A lysine on one strand of the co-chaperonin GroES stands out at this site, met by a cluster of aspartates from a nanobody's CDR3 loop. The structures and outcomes described here come from a structural model and are plausible but untested predictions.

Target: MKAVGKYIIIENLSEEVTTGSGLILTGDDVSKLRYRKSKVVSAGTDVDCVKDGDIIYHDSRAGHKVKLEDNVYGVILEREVVIKM

Starting nanobody: EVQLVESGGGLVRAGGSLRLSCAASLRTLTYGNYYMGWFRQDPGKEREFVAAINWNGGSTSYPDSVKGRFTISKDNARNAVYLQMNNLKPEDTAVYYCAVDLNFGFPNDEYDYWGQGTQVTVSS

Co-folded model of the target and the binder:
Amino acid sequence: MKAVGKYIIIENLSEEVTTGSGLILTGDDVSKLRYRKSKVVSAGTDVDCVKDGDIIYHDSRAGHKVKLEDNVYGVILEREVVIKM
Amino acid sequence: EVQLVESGGGLVRAGGSLRLSCAASLRTLTYGNYYMGWFRQDPGKEREFVAAINWNGGSTSYPDSVKGRFTISKDNARNAVYLQMNNLKPEDTAVYYCAVDLNFGFPNDEYDYWGQGTQVTVSS
């Protein structure tokens, strides 16, 4: 499986979110975060800023799910990547 | 394809307890970022979120309507989640559905696979 153009196939990663008191937010609260940690599964053929396997943060309000061969992936555009780890 | 099979429903008196189970087919699931959860629905009512657990980190989520009474847990060895329901009330009567949200965190995100449901009836 290979992304094309400026598309990036990703898997969102589980992430504990700590408040000032050390509280762990639930899944509902995690969905409200502006940026989401993910792993690049396949960087598109025209993507320069990241490569397969990189850990990134992307705009949490961007992207769509796609079901492929009994797996569910995310698809974003290169411009929606905010941080490369 | 992920398949979910619920069990443990039935009739119970108000104030009683019941434990639901949901077995998941993991042949197609990878270690990944997903939630398993429980929803409920009575005819003529909106479907209501009941509980969810992040499979990787084990964190849980509940609405106020069940918080303190219901507990979701998981069993990695059996690839199963459970819903322990205590202090049951007649308004808890519903069909309970197990669901999984693979690769969560996208806009308009929905749970991807659903079980067929199990009836829970709480009598006065």
């Amino acid at each position: 499986m290979k992304a094309v153009g400026k598309y990036i196939i990703i898997e969102n990663l589980s992430e504990e979110v700590t408040t000032g008191s050390g509280l762990i937010l639930t899944g509902d609260d995690v969905s409200k975060l502006r940026y989401r940690k993910s792993k690049v599964v396949s960087a598109g053929t025209d993507v320069d800023c990241v490569k397969d396997g990189d850990i990134i943060y992307h705009d949490s309000r961007a992207g769509h799910k796609v079901k492929l061969e009994d797996n569910v992936y995310g698809v974003i555009l290169e411009r929606e990547v905010v941080i490369k780890m | 394809e992920v398949q979910l099979v619920e069990s443990g429903g039935g009739l119970v008196r108000a104030g009683g307890s019941l434990r639901l189970s949901c077995a998941a087919s993991l042949r197609t699931l990878t270690y990944g970022n997903y939630y398993m959860g429980w929803f409920r629905q009575d005819p003529g009512k909106e479907r209501e979120f009941v509980a969810a657990i992040n499979w990787n980190g084990g964190s849980t989520s509940y609405p106020d309507s069940v918080k303190g009474r219901f507990t979701i847990s998981k069993d990695n060895a059996r690839n199963a989640v459970y819903l322990q329901m205590n202090n049951l009330k007649p308004e808890d009567t519903a069909v309970y559905y197990c669901a999984v949200d693979l690769n969560f965190g996208f806009p308009n995100d929905e749970y991807d696979y659903w079980g067929q449901g199990t009836q829970v009836t709480v009598s006065s």

Numbering runs sequentially along each chain rather than by an antibody scheme. Each mutant is compared with the parent, the best design so far, and is carried forward only if it improves on it.

## Mutant F106V

The binder's Phe106, in CDR3, rests against the target's Ile10, Asn12, Gly63 to Lys65, and Gly74. Basically, F106V pushes predicted binding downward. The mutant has no reliable placement, probably because valine is too short to cover the surface the ring spans.

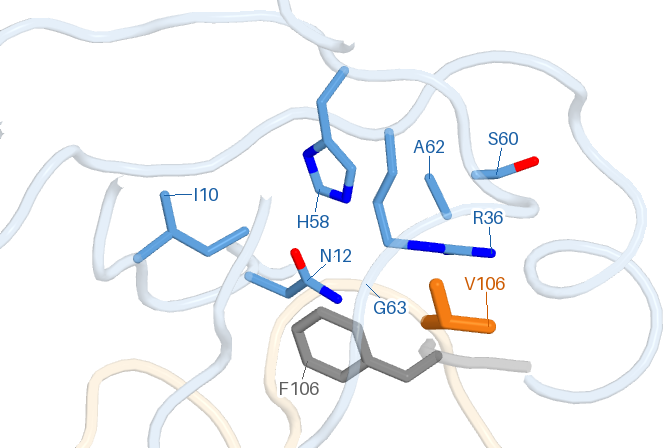
F106V near the target's Ile10, Asn12 and Gly63, with the old side chain gray, the new one orange and target residues blue. These views use one predicted model apiece and draw its polar contacts as dashes; the text counts only contacts that most of the models share.

## Mutant G105D

Next door, the binder's Gly105 hydrogen-bonds through its backbone to the target's Arg36. The computed outcome of G105D is a less stable complex. No dependable pose emerges, so the contacts offer no explanation, but a nearby arginine is evidently not enough to make an acid welcome.

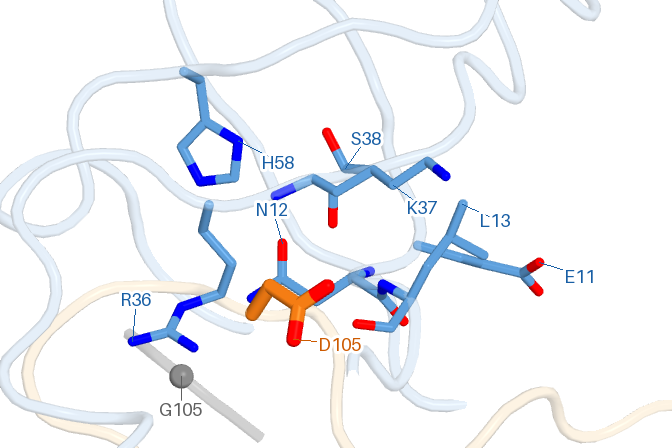
G105D beside the target's Arg36, Lys37 and His58.

## Mutant Y35N/N103M

The binder's Tyr35, in CDR1, grazes the target's Thr26 and Gly27. Its Asn103, in CDR3, contacts the target's Glu11 and Val72 and hydrogen-bonds to the backbones of Asn12 and Val72. The model places Y35N/N103M above the parent, and it becomes the new parent.

The pose shifts. Asn35 makes no lasting contact, while the Met103 backbone bonds to the target's Asn12 and Arg36, and binder Tyr31 gains bonds to target Ser14. The new fit may suit the loop around Asn12 better, but neither replacement can be credited alone.

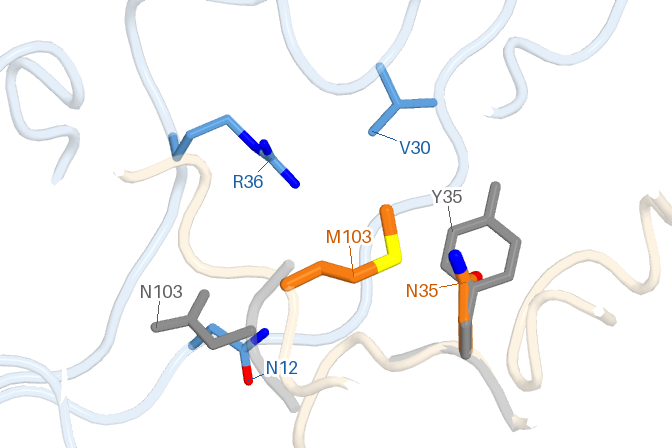
Y35N/N103M with the target's Asn12, Val30 and Arg36.

## Mutant F106L/D112P

The binder's Phe106 now lies against the target's Ser60, Ala62 to Lys65, Gly74 and Ile76. Its Asp112, also in CDR3, touches the target's Val72 and forms a salt bridge with Lys65. F106L/D112P is predicted to loosen the binder's grip greatly, and the model cannot settle on a pose. Losing the ring, losing the charge or constraining the backbone with proline could each be responsible.

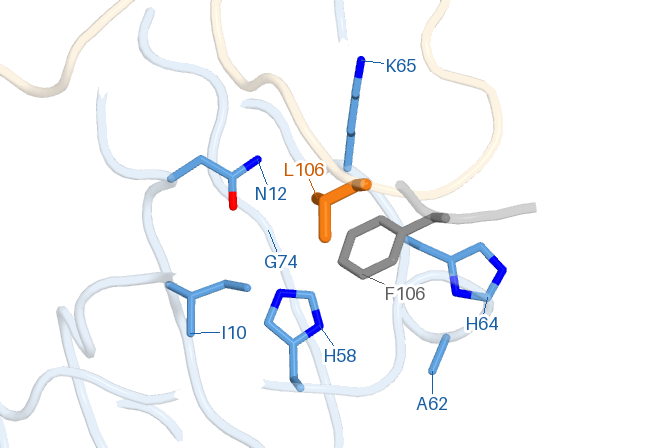
F106L among the target's Ile10, His58, His64 and Lys65.

## Mutant G105K

In this parent, the binder's Gly105 only brushes the target's Arg36 and Ser60. With G105K, the binder may well bind far less avidly, according to the model. Its placement is uncertain, and repulsion between the new lysine and the target's Arg36 is a plausible cause.

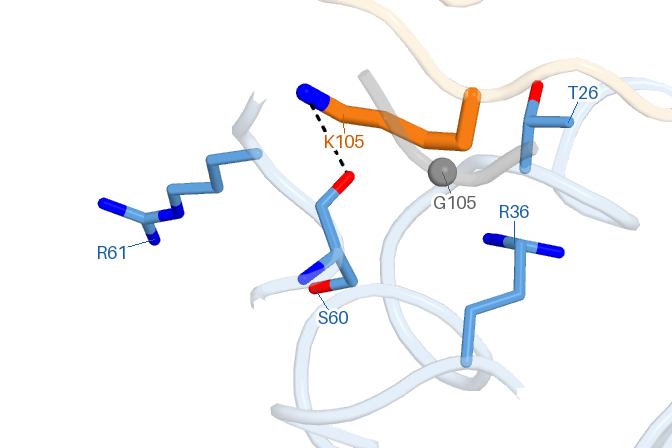
G105K near the target's Arg36, Ser60 and Arg61.

## Mutant G105Q

The same binder glycine, lightly touching the target's Arg36 and Ser60, becomes glutamine. In the predicted standings, G105Q outperforms the parent and succeeds it.

Gln105 hydrogen-bonds to the backbone of the target's Lys37. The pose shifts again, bringing binder Met103 onto target Ile10, while binder Asn56 takes over from Tyr31 in bonding to target Ser14. A long, neutral amide seems able to reach a partner here without the charge that aspartate or lysine brings.

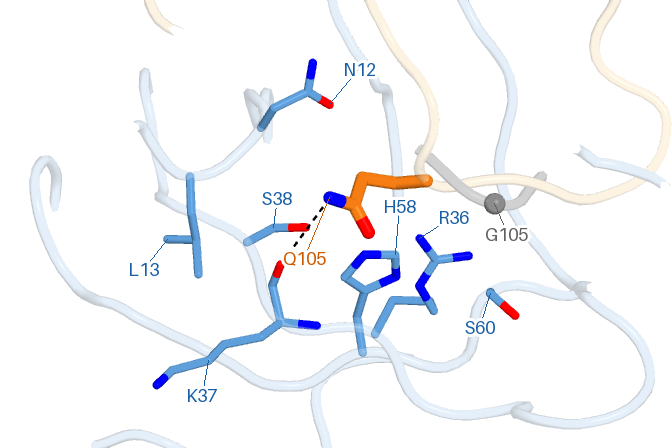
G105Q with the target's Arg36, Lys37 and Ser38.

## Mutant D101Y

The binder's Asp101, in CDR3, forms a salt bridge with the target's Lys65. Basically, D101Y sends predicted binding sharply downward, leaving no trustworthy pose. Tyrosine removes the charge and adds bulk, and either could disrupt the acidic cluster around the lysine.

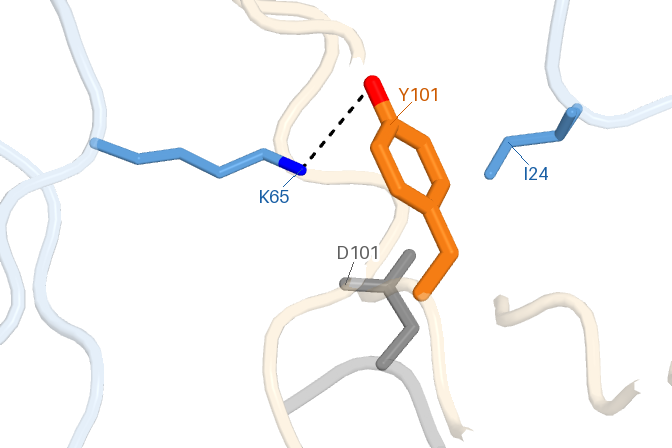
D101Y with the target's Ile24 and Lys65.

## Mutant P107A

The binder's Pro107, in CDR3, sits against the target's Val30, Ser60 and Arg61. The modelled outcome of P107A is a more stable complex, making this the new parent.

Ala107 keeps the Arg61 contact and adds a backbone-to-backbone hydrogen bond with Ser60, while binder Phe106 regains contact with target Ile10. Unlike proline, alanine has a backbone NH to donate and leaves the loop freer to adjust, which may explain the gain.

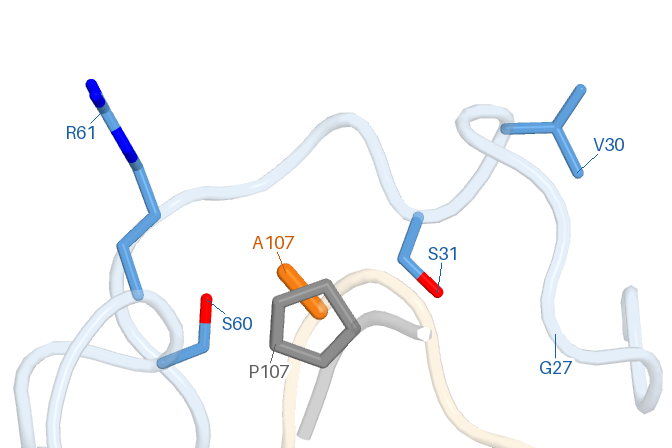
P107A beside the target's Val30, Ser60 and Arg61.

## Mutant G57R/F104Y

The binder's Gly57, in CDR2, skims the target's Glu16. Its Phe104, in CDR3, leans on the target's Asn12 and bonds to it through the backbone. The model ranks G57R/F104Y far below the parent and finds no convincing pose. Both replacements add bulk and polarity, but their effects cannot be separated.

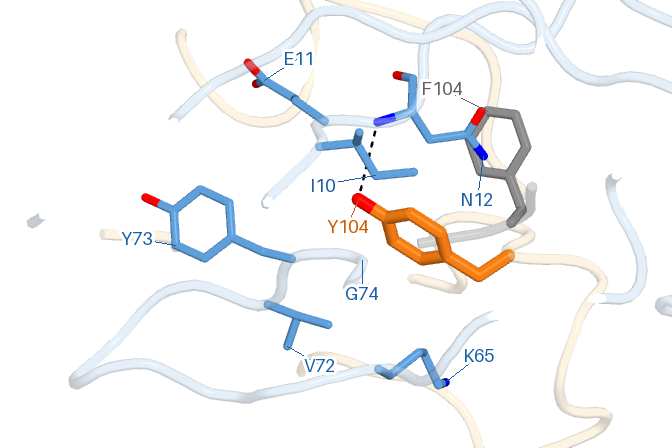
F104Y near the target's Ile10, Asn12 and Val72.

## Mutant Y31S

The binder's Tyr31, in CDR1, now makes only glancing contact with the target's Asn71. Y31S leaves the predicted grip about as it was, so the parent stays. Ser31 has no steady partner. Elsewhere, binder Phe104 picks up target Leu23, and binder Ser59 loses a bond to target Glu16. The tyrosine ring appears dispensable in this pose.

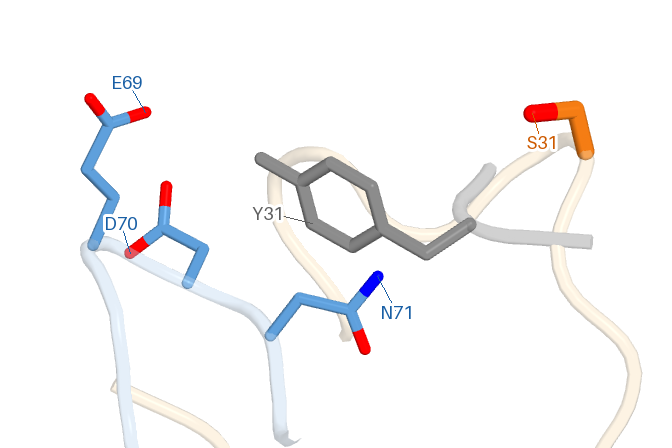
Y31S near the target's Glu69, Asp70 and Asn71.

## Mutant N54H/Q105S

The binder's Asn54, in CDR2, rests on the target's Glu16 and Leu23. Its Gln105 now lightly touches several target residues, including Arg36 to Ser38 and His58. With N54H/Q105S, the binder is expected to bind much less avidly. No pose is well supported. Histidine could crowd its neighbors or serine could fall short of glutamine's reach, and this pairing cannot distinguish the two.

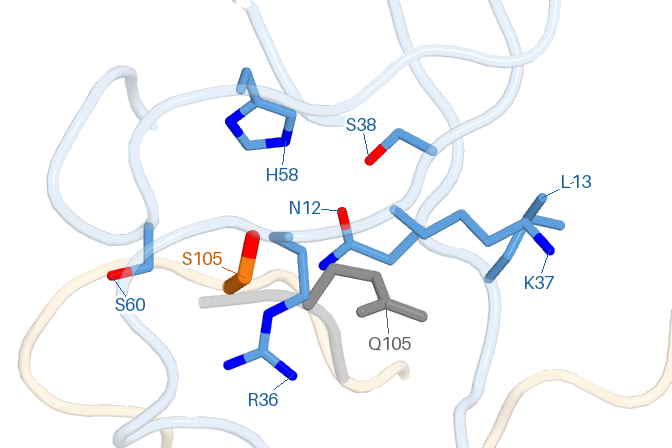
Q105S with the target's Arg36, Lys37, Ser38 and His58.

## Mutant M103N/Q105G

The binder's Met103 lies across the target's Ile10, Glu11, Lys65 and Val72 to Gly74, while Gln105 keeps its light contacts. Both return to their starting identities. In the computed comparison, M103N/Q105G underperforms the parent by a wide margin.

Asn103 bonds to the target's Ser31 and Arg36, and Gly105 just reaches Arg36 and Ser60. The pose moves, putting binder Glu1 near the like-charged target Asp70 and costing contacts with target Leu25 and Thr26. New polar bonds may be poor compensation for methionine's nonpolar packing, though losing glutamine probably contributes too.

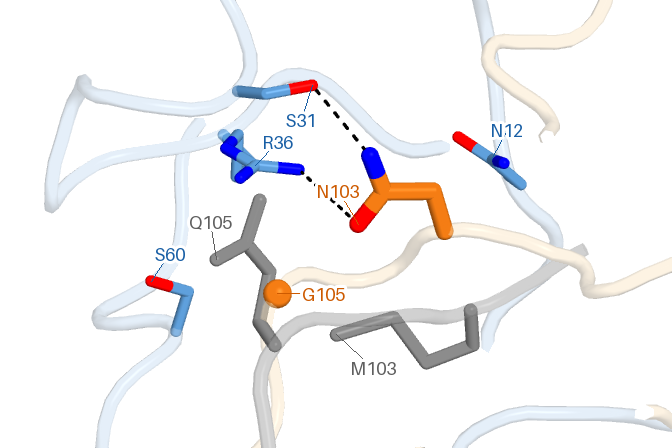
M103N/Q105G with the target's Asn12, Ser31, Arg36 and Ser60.

## Mutant I53V

The binder's Ile53, in CDR2, has marginal contact with the target's Leu25. Basically, I53V moves predicted binding neither way, and it is not kept. Valine touches Leu25 just as lightly, so the extra carbon seems to contribute little.

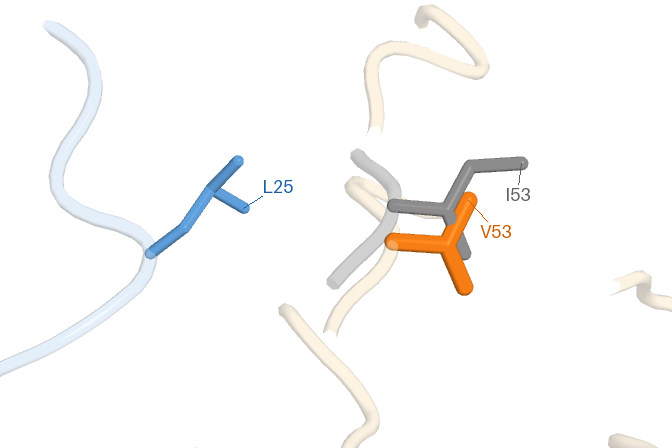
I53V beside the target's Leu25.

## Mutant D109P

The binder's Asp109, in CDR3, is another salt-bridge partner of the target's Lys65. The predicted outcome of D109P is a destabilized complex. Pro109 meets the target's Thr26 and Gly27 instead, and binder Tyr113 loses contact with target Lys67. The new packing apparently fails to make up for the lost charge pair.

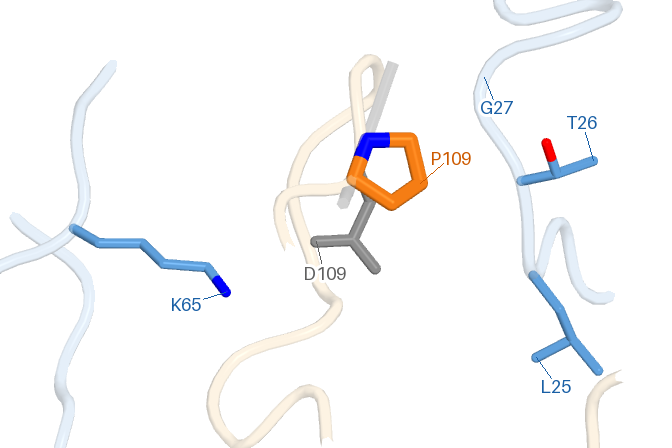
D109P with the target's Thr26, Gly27 and Lys65.

## Mutant D112T

The binder's Asp112 still touches the target's Val72 and pairs with Lys65. The model puts D112T far below the parent, with no credible pose. Threonine is similar in size but neutral, which suggests that the charge matters and that its loss could also account for the earlier F106L/D112P result.

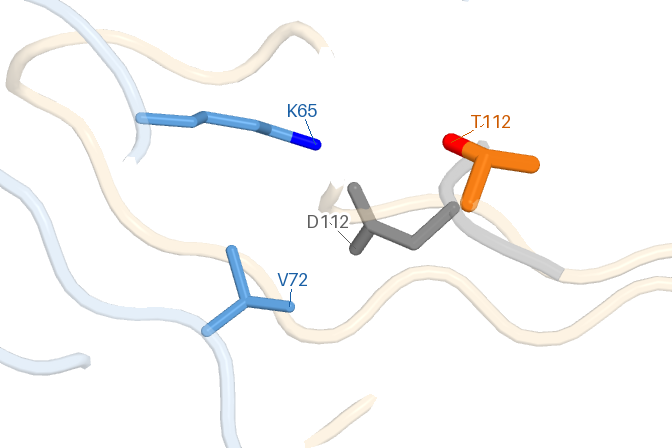
D112T beside the target's Lys65 and Val72.

## Mutant N35V/I53V

The binder's Asn35 now rests on the target's Leu25, which binder Ile53 grazes. N35V/I53V loosens the modelled grip. Val35 contacts the target's Ile24 instead, Val53 has no steady partner, and binder Ala52 also loses Leu25. Since I53V alone makes little difference, N35V is the likelier cause, perhaps by disturbing the fit around Leu25.

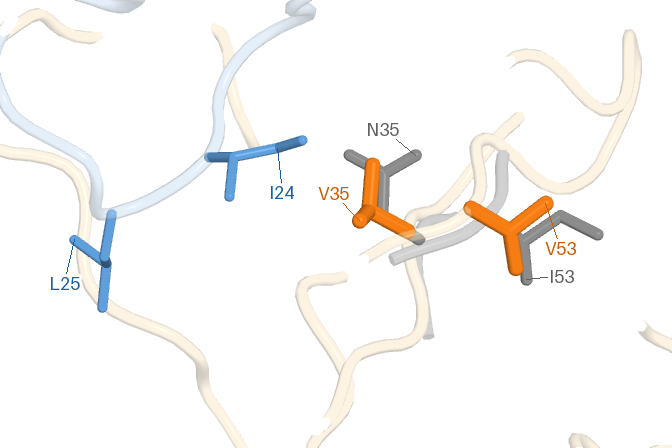
N35V/I53V with the target's Ile24 and Leu25.

## The best design and what the target favors

The best design is Y35N/N103M/G105Q/P107A, which is predicted to bind far better than the start and has a confidently modelled interface.

Final sequence: EVQLVESGGGLVRAGGSLRLSCAASLRTLTYGNYNMGWFRQDPGKEREFVAAINWNGGSTSYPDSVKGRFTISKDNARNAVYLQMNNLKPEDTAVYYCAVDLMFQFANDEYDYWGQGTQVTVSS

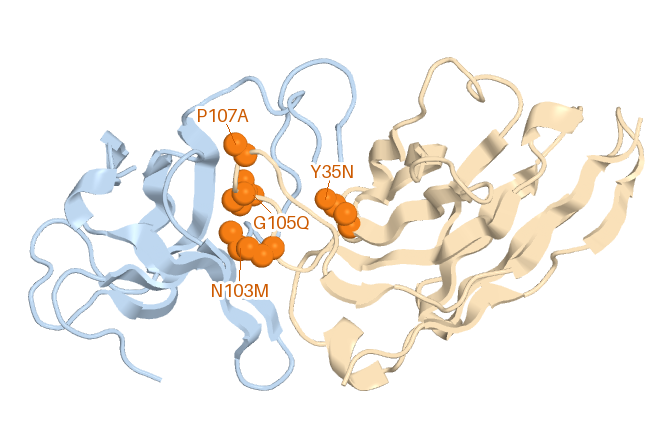
The final complex, with the target pale blue, the binder pale orange and side chains that differ from the start as orange spheres.

The predictions favor a binder whose CDR3 surrounds the target's Lys65 with acids, here Asp101, Asp109 and Asp112. They also favor phenylalanine at binder position 106, covering target Ile10, His58, Gly74 and Ile76, and probably methionine at 103, against Ile10 and Val72 to Gly74. Binder position 105 does best with a neutral glutamine, and 107 with an alanine whose backbone can bond to target Ser60.

Around this core, binder backbone groups bond to the target's Asn12, while binder Asn35, Ala52 and Asn54 meet the target loop carrying Leu23 and Leu25. Binder positions 31 and 53 tolerate the smaller residues tried. The changes to avoid, on these predictions, are removing any of the aspartates at Lys65, shrinking Phe106, placing either charge at 105 and, probably, putting valine at 35.